Q: The target is bacterial small ribosomal subunit protein bS20.

Target sequence: MANHKSAEKRYRQNKLRNARNTHIRSTMRTYVKQVRQAVAAGDKEAAAATMARAVPYIDKAASKGVIHKATASRKISRLTKLVNALD

Starting binder: MPDLSPMNARELIVWDDEVEGDIWAVEDRLSANGPDDEEGNAALAILRRQARLIDRHIDYVAREAAQ

In silico complex, binder last:
């Protein structure tokens, strides 16, 4: 039976993908946290600026398959609405 | 004042962050375990329902700010 070799290759590729996904996700979360901090401070100009910086990283995570595209679009929409709700 | 959204933007962003973190953890688990992970799939469905509720609260707050 040859299925054992296919399972070993799949296991190795899953392990590499998990490490890469963790790095990409951590980077994106860092930029998203900057948006959240600016919203929490009530600083609309800073929130808009940090949001503009975060969007490329959210889109990149979706392009790299770390998150689904619908998840990325939802995240951008929700953050934009919260930034716009600031006075 | 609106009856459907007592939470402000600061409170909503904290709640949204918690739900999103949980969604990412489950998505990472599903990526590692494959599509037949019934527990992971069920957890994701519950979390996505919560995220939709948060979206409605955020939309309400955004509409209030525009008015």
């Amino acid at each position: 039976m040859a299925n054992h070799k296919s399972a070993e290759k799949r296991y190795r590729q899953n392990k590499l993908r998990n490490a890469r996904n963790t790095h990409i996700r951590s980077t994106m979360r860092t930029y998203v946290k900057q948006v959240r901090q600016a919203v929490a401070a009530g600083d609309k100009e800073a929130a808009a600026a940090t949001m503009a910086r975060a969007v490329p990283y959210i889109d990149k995570a979706a392009s790299k398959g770390v998150i689904h595209k619908a998840t990325a679009s939802r995240k951008i929409s929700r953050l934009t609405k919260l930034v716009n709700a600031l006075d | 004042m609106p009856d459907l959204s007592p939470m402000n933007a600061r409170e909503l962003i904290v709640w949204d962050d918690e739900v999103e973190g949980d969604i990412w953890a489950v998505e990472d688990r599903l990526s590692a375990n494959g599509p037949d992970d019934e527990e992971g799939n069920a957890a994701l469905a519950i979390l996505r329902r919560q995220a939709r509720l948060i979206d409605r609260h955020i939309d309400y707050v955004a509409r209030e700010a525009a008015q």

A: Every structure and binding outcome here is predicted, not measured.

Q: In the binder's first helix, Leu12 rests against target Leu82. Is L12F good or bad for binding?

A: Bad, by prediction. No reliable bound arrangement emerges; the aromatic ring may be too bulky here.

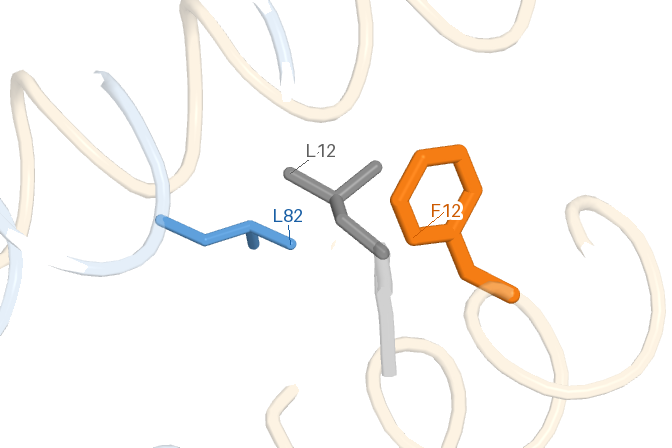
L12F beside target Leu82, with the old side chain gray, the new one orange and target residues blue. These views use one predicted model apiece and draw its polar contacts as dashes; the text goes by what most predictions agree on, which may be fewer bonds.

Q: Ala65, in the binder's second helix, touches target Ala85. How would A65V fare against the running best?

A: Likely on par. Valine touches the same alanine, and its extra carbons appear to add little.

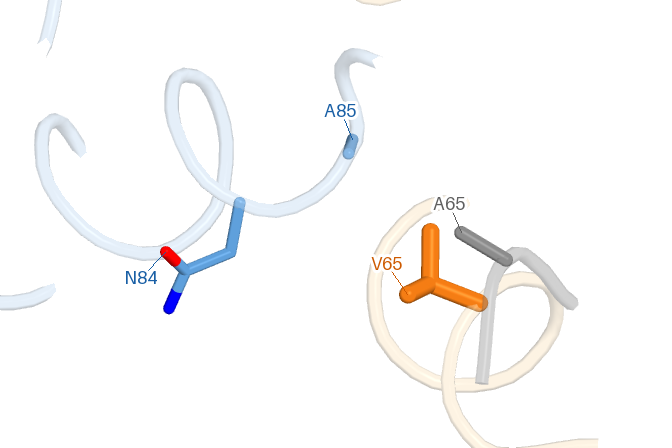
A65V with target Asn84 and Ala85.

Q: Binder Asp17, in helix one, forms a salt bridge with target Arg36. Should D17Q go into affinity maturation?

A: Optional; predicted binding seems unaffected. Glutamine loses the bridge but still lies against Arg36, as binder Glu20 now does, perhaps compensating.

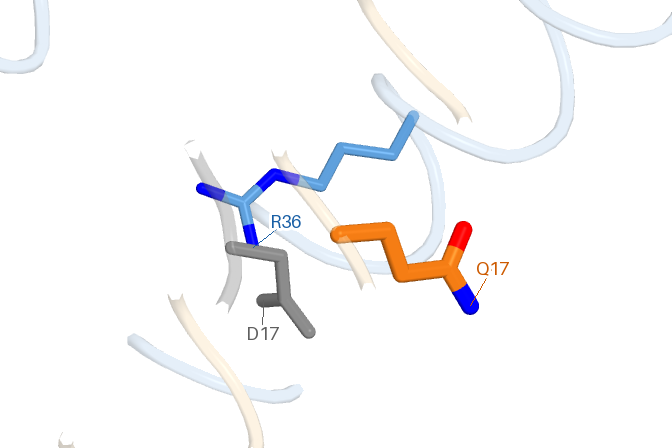
D17Q with target Arg36.

Q: Binder Ile58, in helix two, contacts target Arg78, Lys81 and Leu82. Is I58M a gain-of-binding mutant?

A: No, it loses predicted binding and has no dependable pose. Flexible methionine may fill this space less snugly than branched isoleucine.

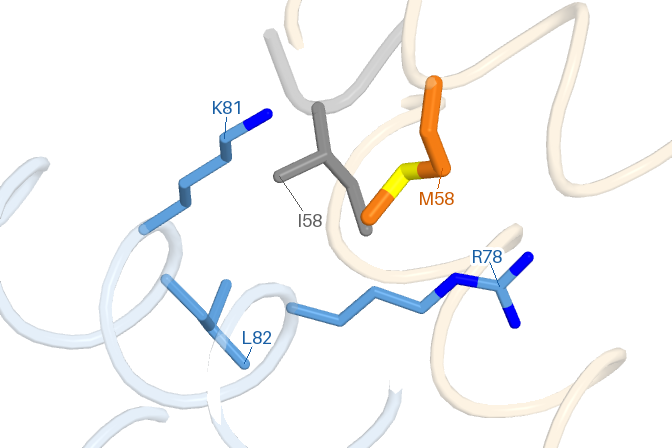
I58M with target Arg78, Lys81 and Leu82.

Q: Binder Arg10, early in helix one, lies against target Ala40. Is R10I good or bad?

A: Bad in the model, with placement left uncertain. Isoleucine may lack the reach or hydrogen-bonding ability useful here.

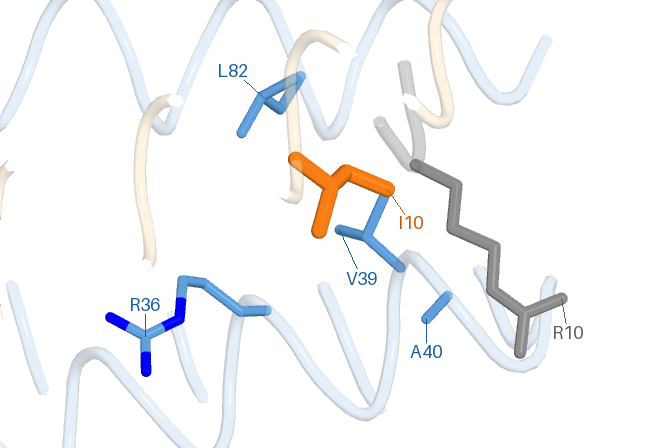
R10I with target Arg36, Val39, Ala40 and Leu82.

Q: Binder Asp28, late in helix one, pairs with target Arg25. Were the binder to carry D28Q, how would it fare?

A: Likely level with the running best. Glutamine only grazes target Thr22 and Arg25, suggesting that this salt bridge is dispensable.

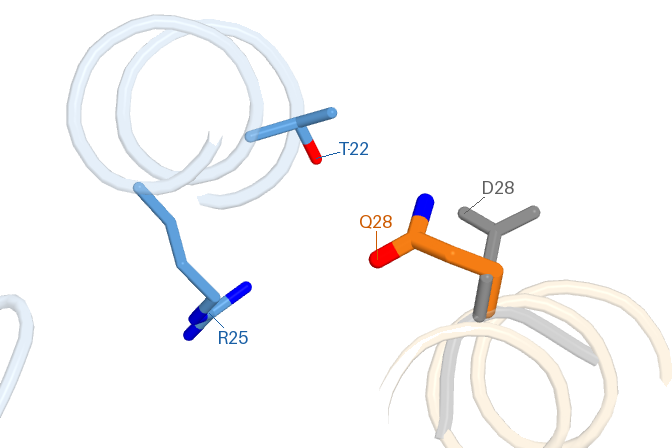
D28Q with target Thr22 and Arg25.

Q: In the binder's first helix, Ala9 touches target Leu82, Asp28 pairs with target Arg25, and Ala32 has no steady partner. Should A9L, D28L and A32G advance together?

A: No; they seem to undermine modelled binding. No clear pose results. Crowding or a glycine-loosened helix could contribute, but no single mutation can be blamed.

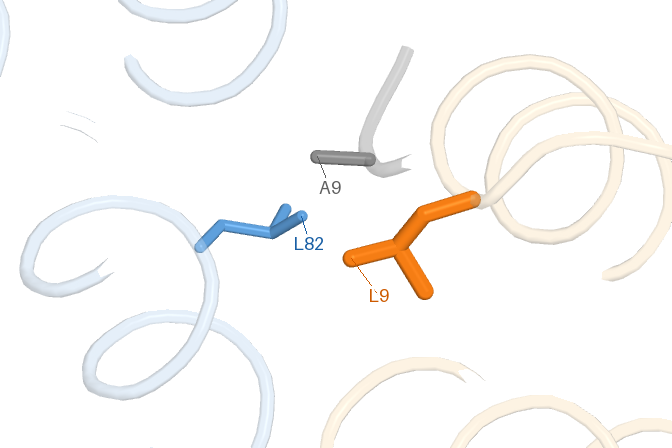
A9L with target Leu82.

Q: Binder Asp55, in helix two, forms salt bridges with target Arg74 and Arg78. Does D55R count as a gain?

A: No, predicted binding falls. The complex is uncertain, plausibly because a positive charge now faces two arginines. The starting binder remains the running best.

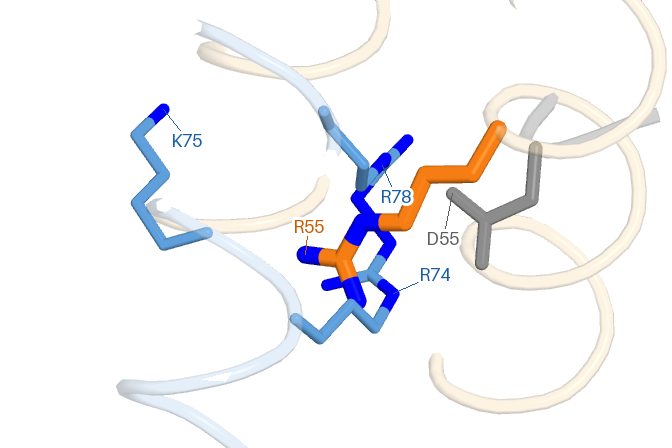
D55R with target Arg74, Lys75 and Arg78.

Q: Binder Ser31, late in helix one, makes no consistent target contact. Good or bad for binding: S31R?

A: Good, by prediction, making this the running best. Arg31 leans on target Arg25 despite their like charges, while binder Trp24 loses that contact. Binder Ala9 now reaches target Ala85, Asp17 bridges to target Lys33, and Glu20 lies against target Arg36. These additions may outweigh the repulsion.

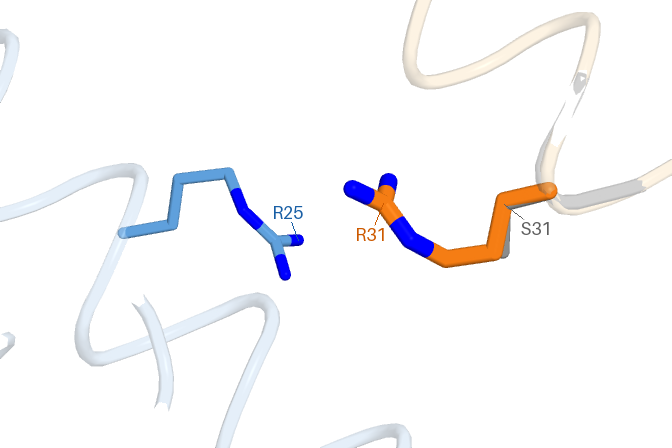
S31R with target Arg25.

Q: With S31R kept, how would D55L fare, replacing the binder aspartate that pairs with target Arg74 and Arg78?

A: Likely far worse. No trustworthy pose remains, suggesting that this design depends on those salt bridges.

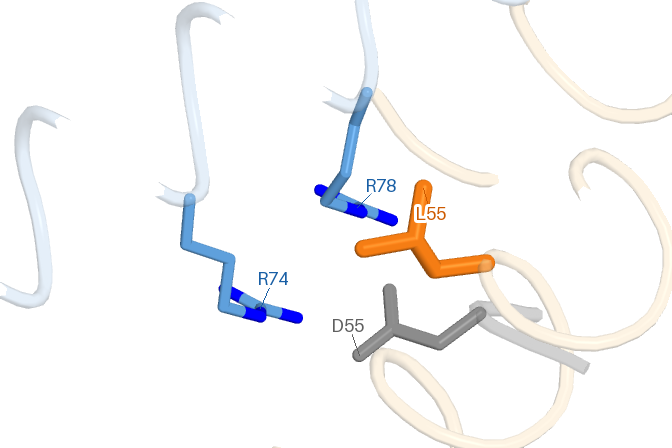
D55L with target Arg74 and Arg78.

Q: Binder Asp17 now bridges to target Lys33 and Arg36. Does D17L belong in affinity maturation?

A: No; predicted binding drops sharply, without a settled pose. Glutamine's acceptability in the starting binder hints that polarity matters, though charge may also count now.

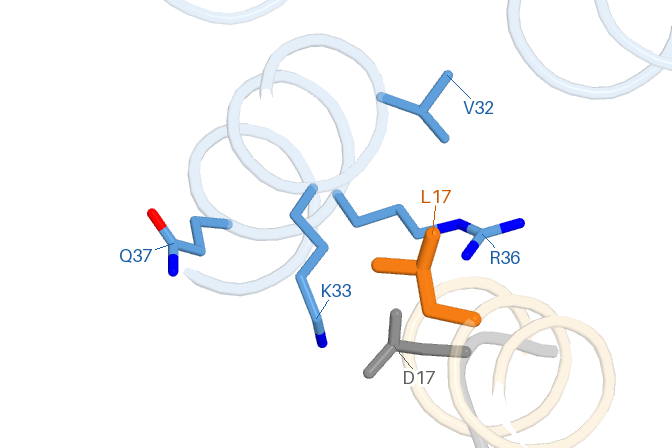
D17L with target Val32, Lys33, Arg36 and Gln37.

Q: Binder Ile13, in helix one, touches target Arg36, Val39, Ala40 and Leu82. Is I13A a gain-of-binding mutant?

A: Yes, a large predicted gain, and it is carried forward. Ala13 keeps all those partners except Leu82. Binder Asp16 gains contact with target Arg36, and Val61 with target Ala85, while binder Leu12 leaves target Leu82 and Glu20 loses a bridge to target Arg78. The smaller side chain may let the helices seat better.

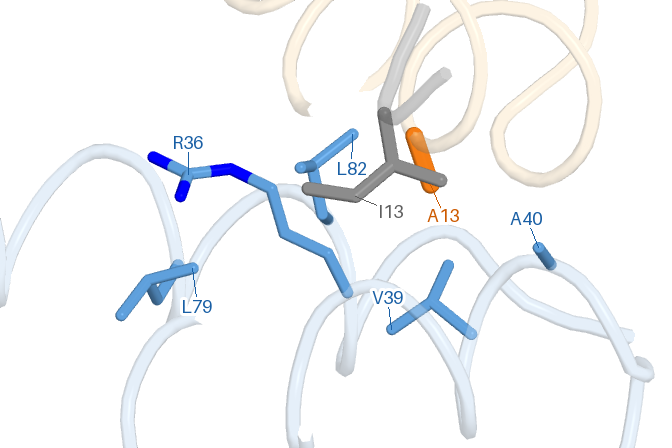
I13A with target Arg36, Val39, Ala40, Leu79 and Leu82.

Q: Binder Glu20, midway along helix one, pairs with target Arg36 and Lys75. Is E20P good or bad?

A: Very bad in the model, with no reliable placement. Proline removes the charge and probably disrupts the helix.

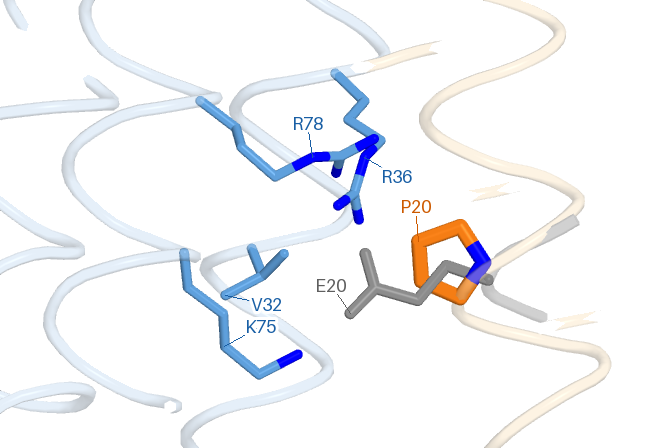
E20P with target Val32, Arg36, Lys75 and Arg78.

Q: Binder Asp17 contacts target Lys33 and Arg36, Glu27 pairs with target Arg29, and second-helix Ala62 touches target Lys81. How would D17P, E27D and A62R fare together?

A: Likely far worse than the running best, with the pose unresolved. A helical proline, a shortened acid and charge repulsion are all possible causes.

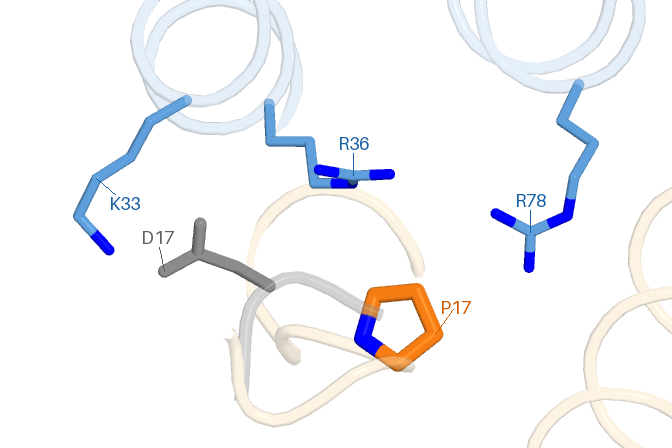
D17P with target Lys33, Arg36 and Arg78.

Q: Binder Ile54, in helix two, just brushes target Arg78. Should I54L advance?

A: Optional; modelled binding seems unchanged, and isoleucine stays. Leucine makes the same glancing contact, probably too slight to matter.

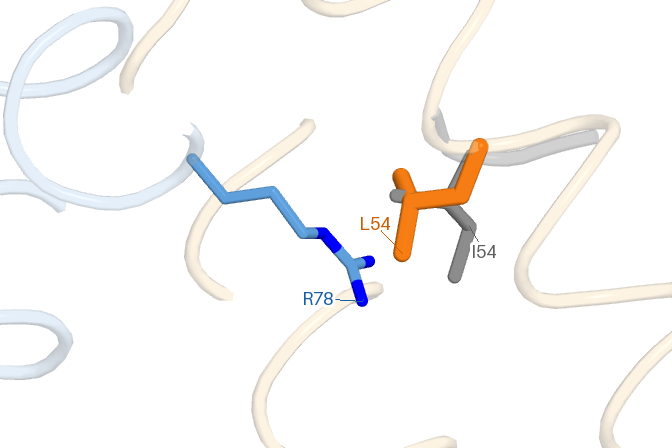
I54L with target Arg78.

Q: Binder Glu18, in helix one, has no steady target partner, Asp55 bridges to target Arg74 and Arg78, and Ala65 touches target Ala85. Do E18K, D55L and A65V together gain binding?

A: Yes, by prediction, and all three join the running best. Lys18 has no steady partner either, Leu55 loses both bridges but rests on Arg78, and Val65 adds target Asp87. Binder Ala51 gains a backbone hydrogen bond to target Arg78, Ala13 trades target Arg36 for Leu82, and Asp59 replaces Ala62 in packing against target Lys81.

D55L alone is strongly unfavorable before I13A is present, so its effect appears to depend on context. None of the three can take sole credit.

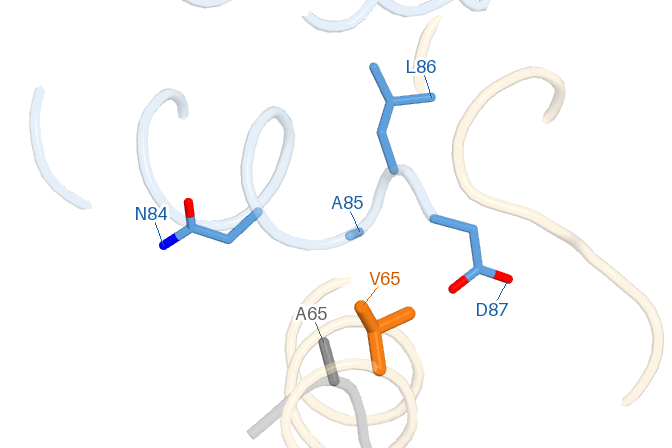
A65V with target Asn84, Ala85, Leu86 and Asp87.

Q: Binder Val61, in helix two, sits against target Ala85. Good or bad: V61R?

A: Neither, in the model, so valine stays. Arginine keeps the contact, perhaps through its hydrocarbon stem.

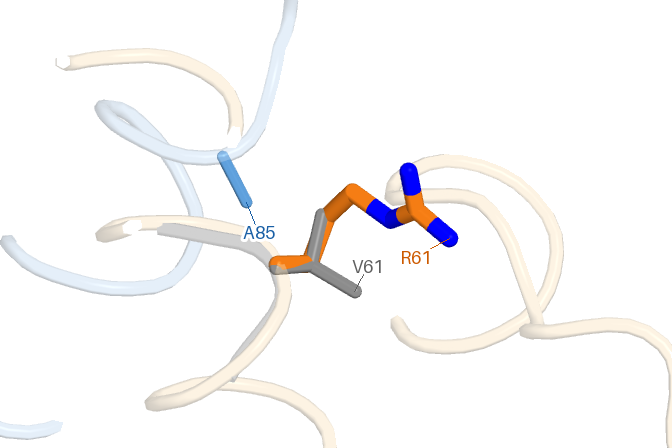
V61R with target Ala85.

Q: Binder Glu20 still bridges to target Arg36 and Lys75. How would E20D fare?

A: Likely worse. Asp20 holds Arg36 but loses Lys75. Binder Trp24 also leaves target Val32, and Glu27 and Asp28 lose their bridges to target Arg29. One carbon shorter, aspartate probably cannot span both partners.

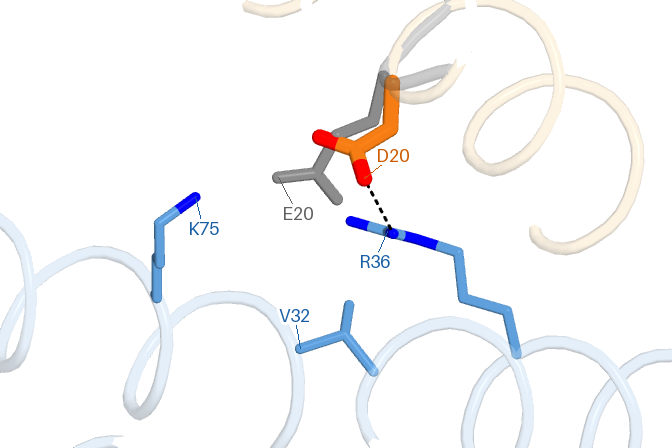
E20D with target Val32, Arg36 and Lys75.

Q: Which design is best overall?

A: The one carrying I13A, E18K, S31R, D55L and A65V. It is predicted to bind far better than the start, with a confidently modelled interface.

Final sequence: MPDLSPMNARELAVWDDKVEGDIWAVEDRLRANGPDDEEGNAALAILRRQARLILRHIDYVAREVAQ

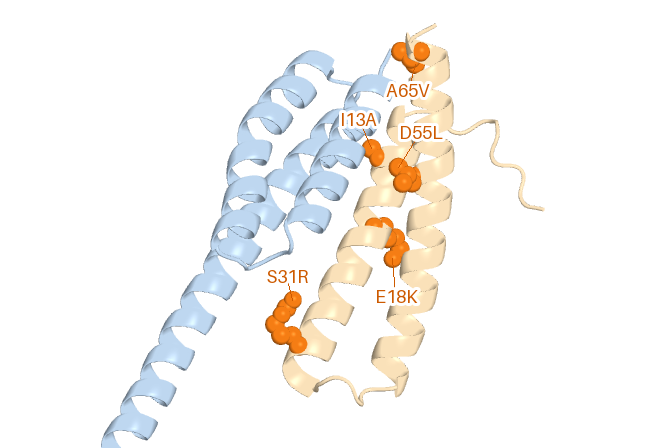
The final complex, with the target pale blue, the binder pale orange and side chains differing from the start as orange spheres.

Q: What does this target want from a binder?

A: The predictions favor an acidic first helix facing the target's basic residues. Binder Asp16 pairs with target Arg36 and Arg78, Asp17 with Lys33, Glu20 with Arg36 and Lys75, and Glu27 and Asp28 with Arg29. They also favor small Ala13 against target Val39, Ala40 and Leu82, and long Arg10 hydrogen-bonding to the target backbone at Ala40 and Ala41. Binder Trp24 covers target Arg29, Val32 and Lys33, while Arg31 meets target Arg25.

On the second helix, they favor branched Ile58 against target Lys81 and Leu82, with Asp59 bridging to that lysine and Val61, Ala62 and Val65 surrounding target Ala85. Binder Leu55 is supported only in combination with other mutations.

The predictions argue against phenylalanine at binder position 12, leucine at 17, a shorter acid at 20, arginine at 55 and proline within the first helix.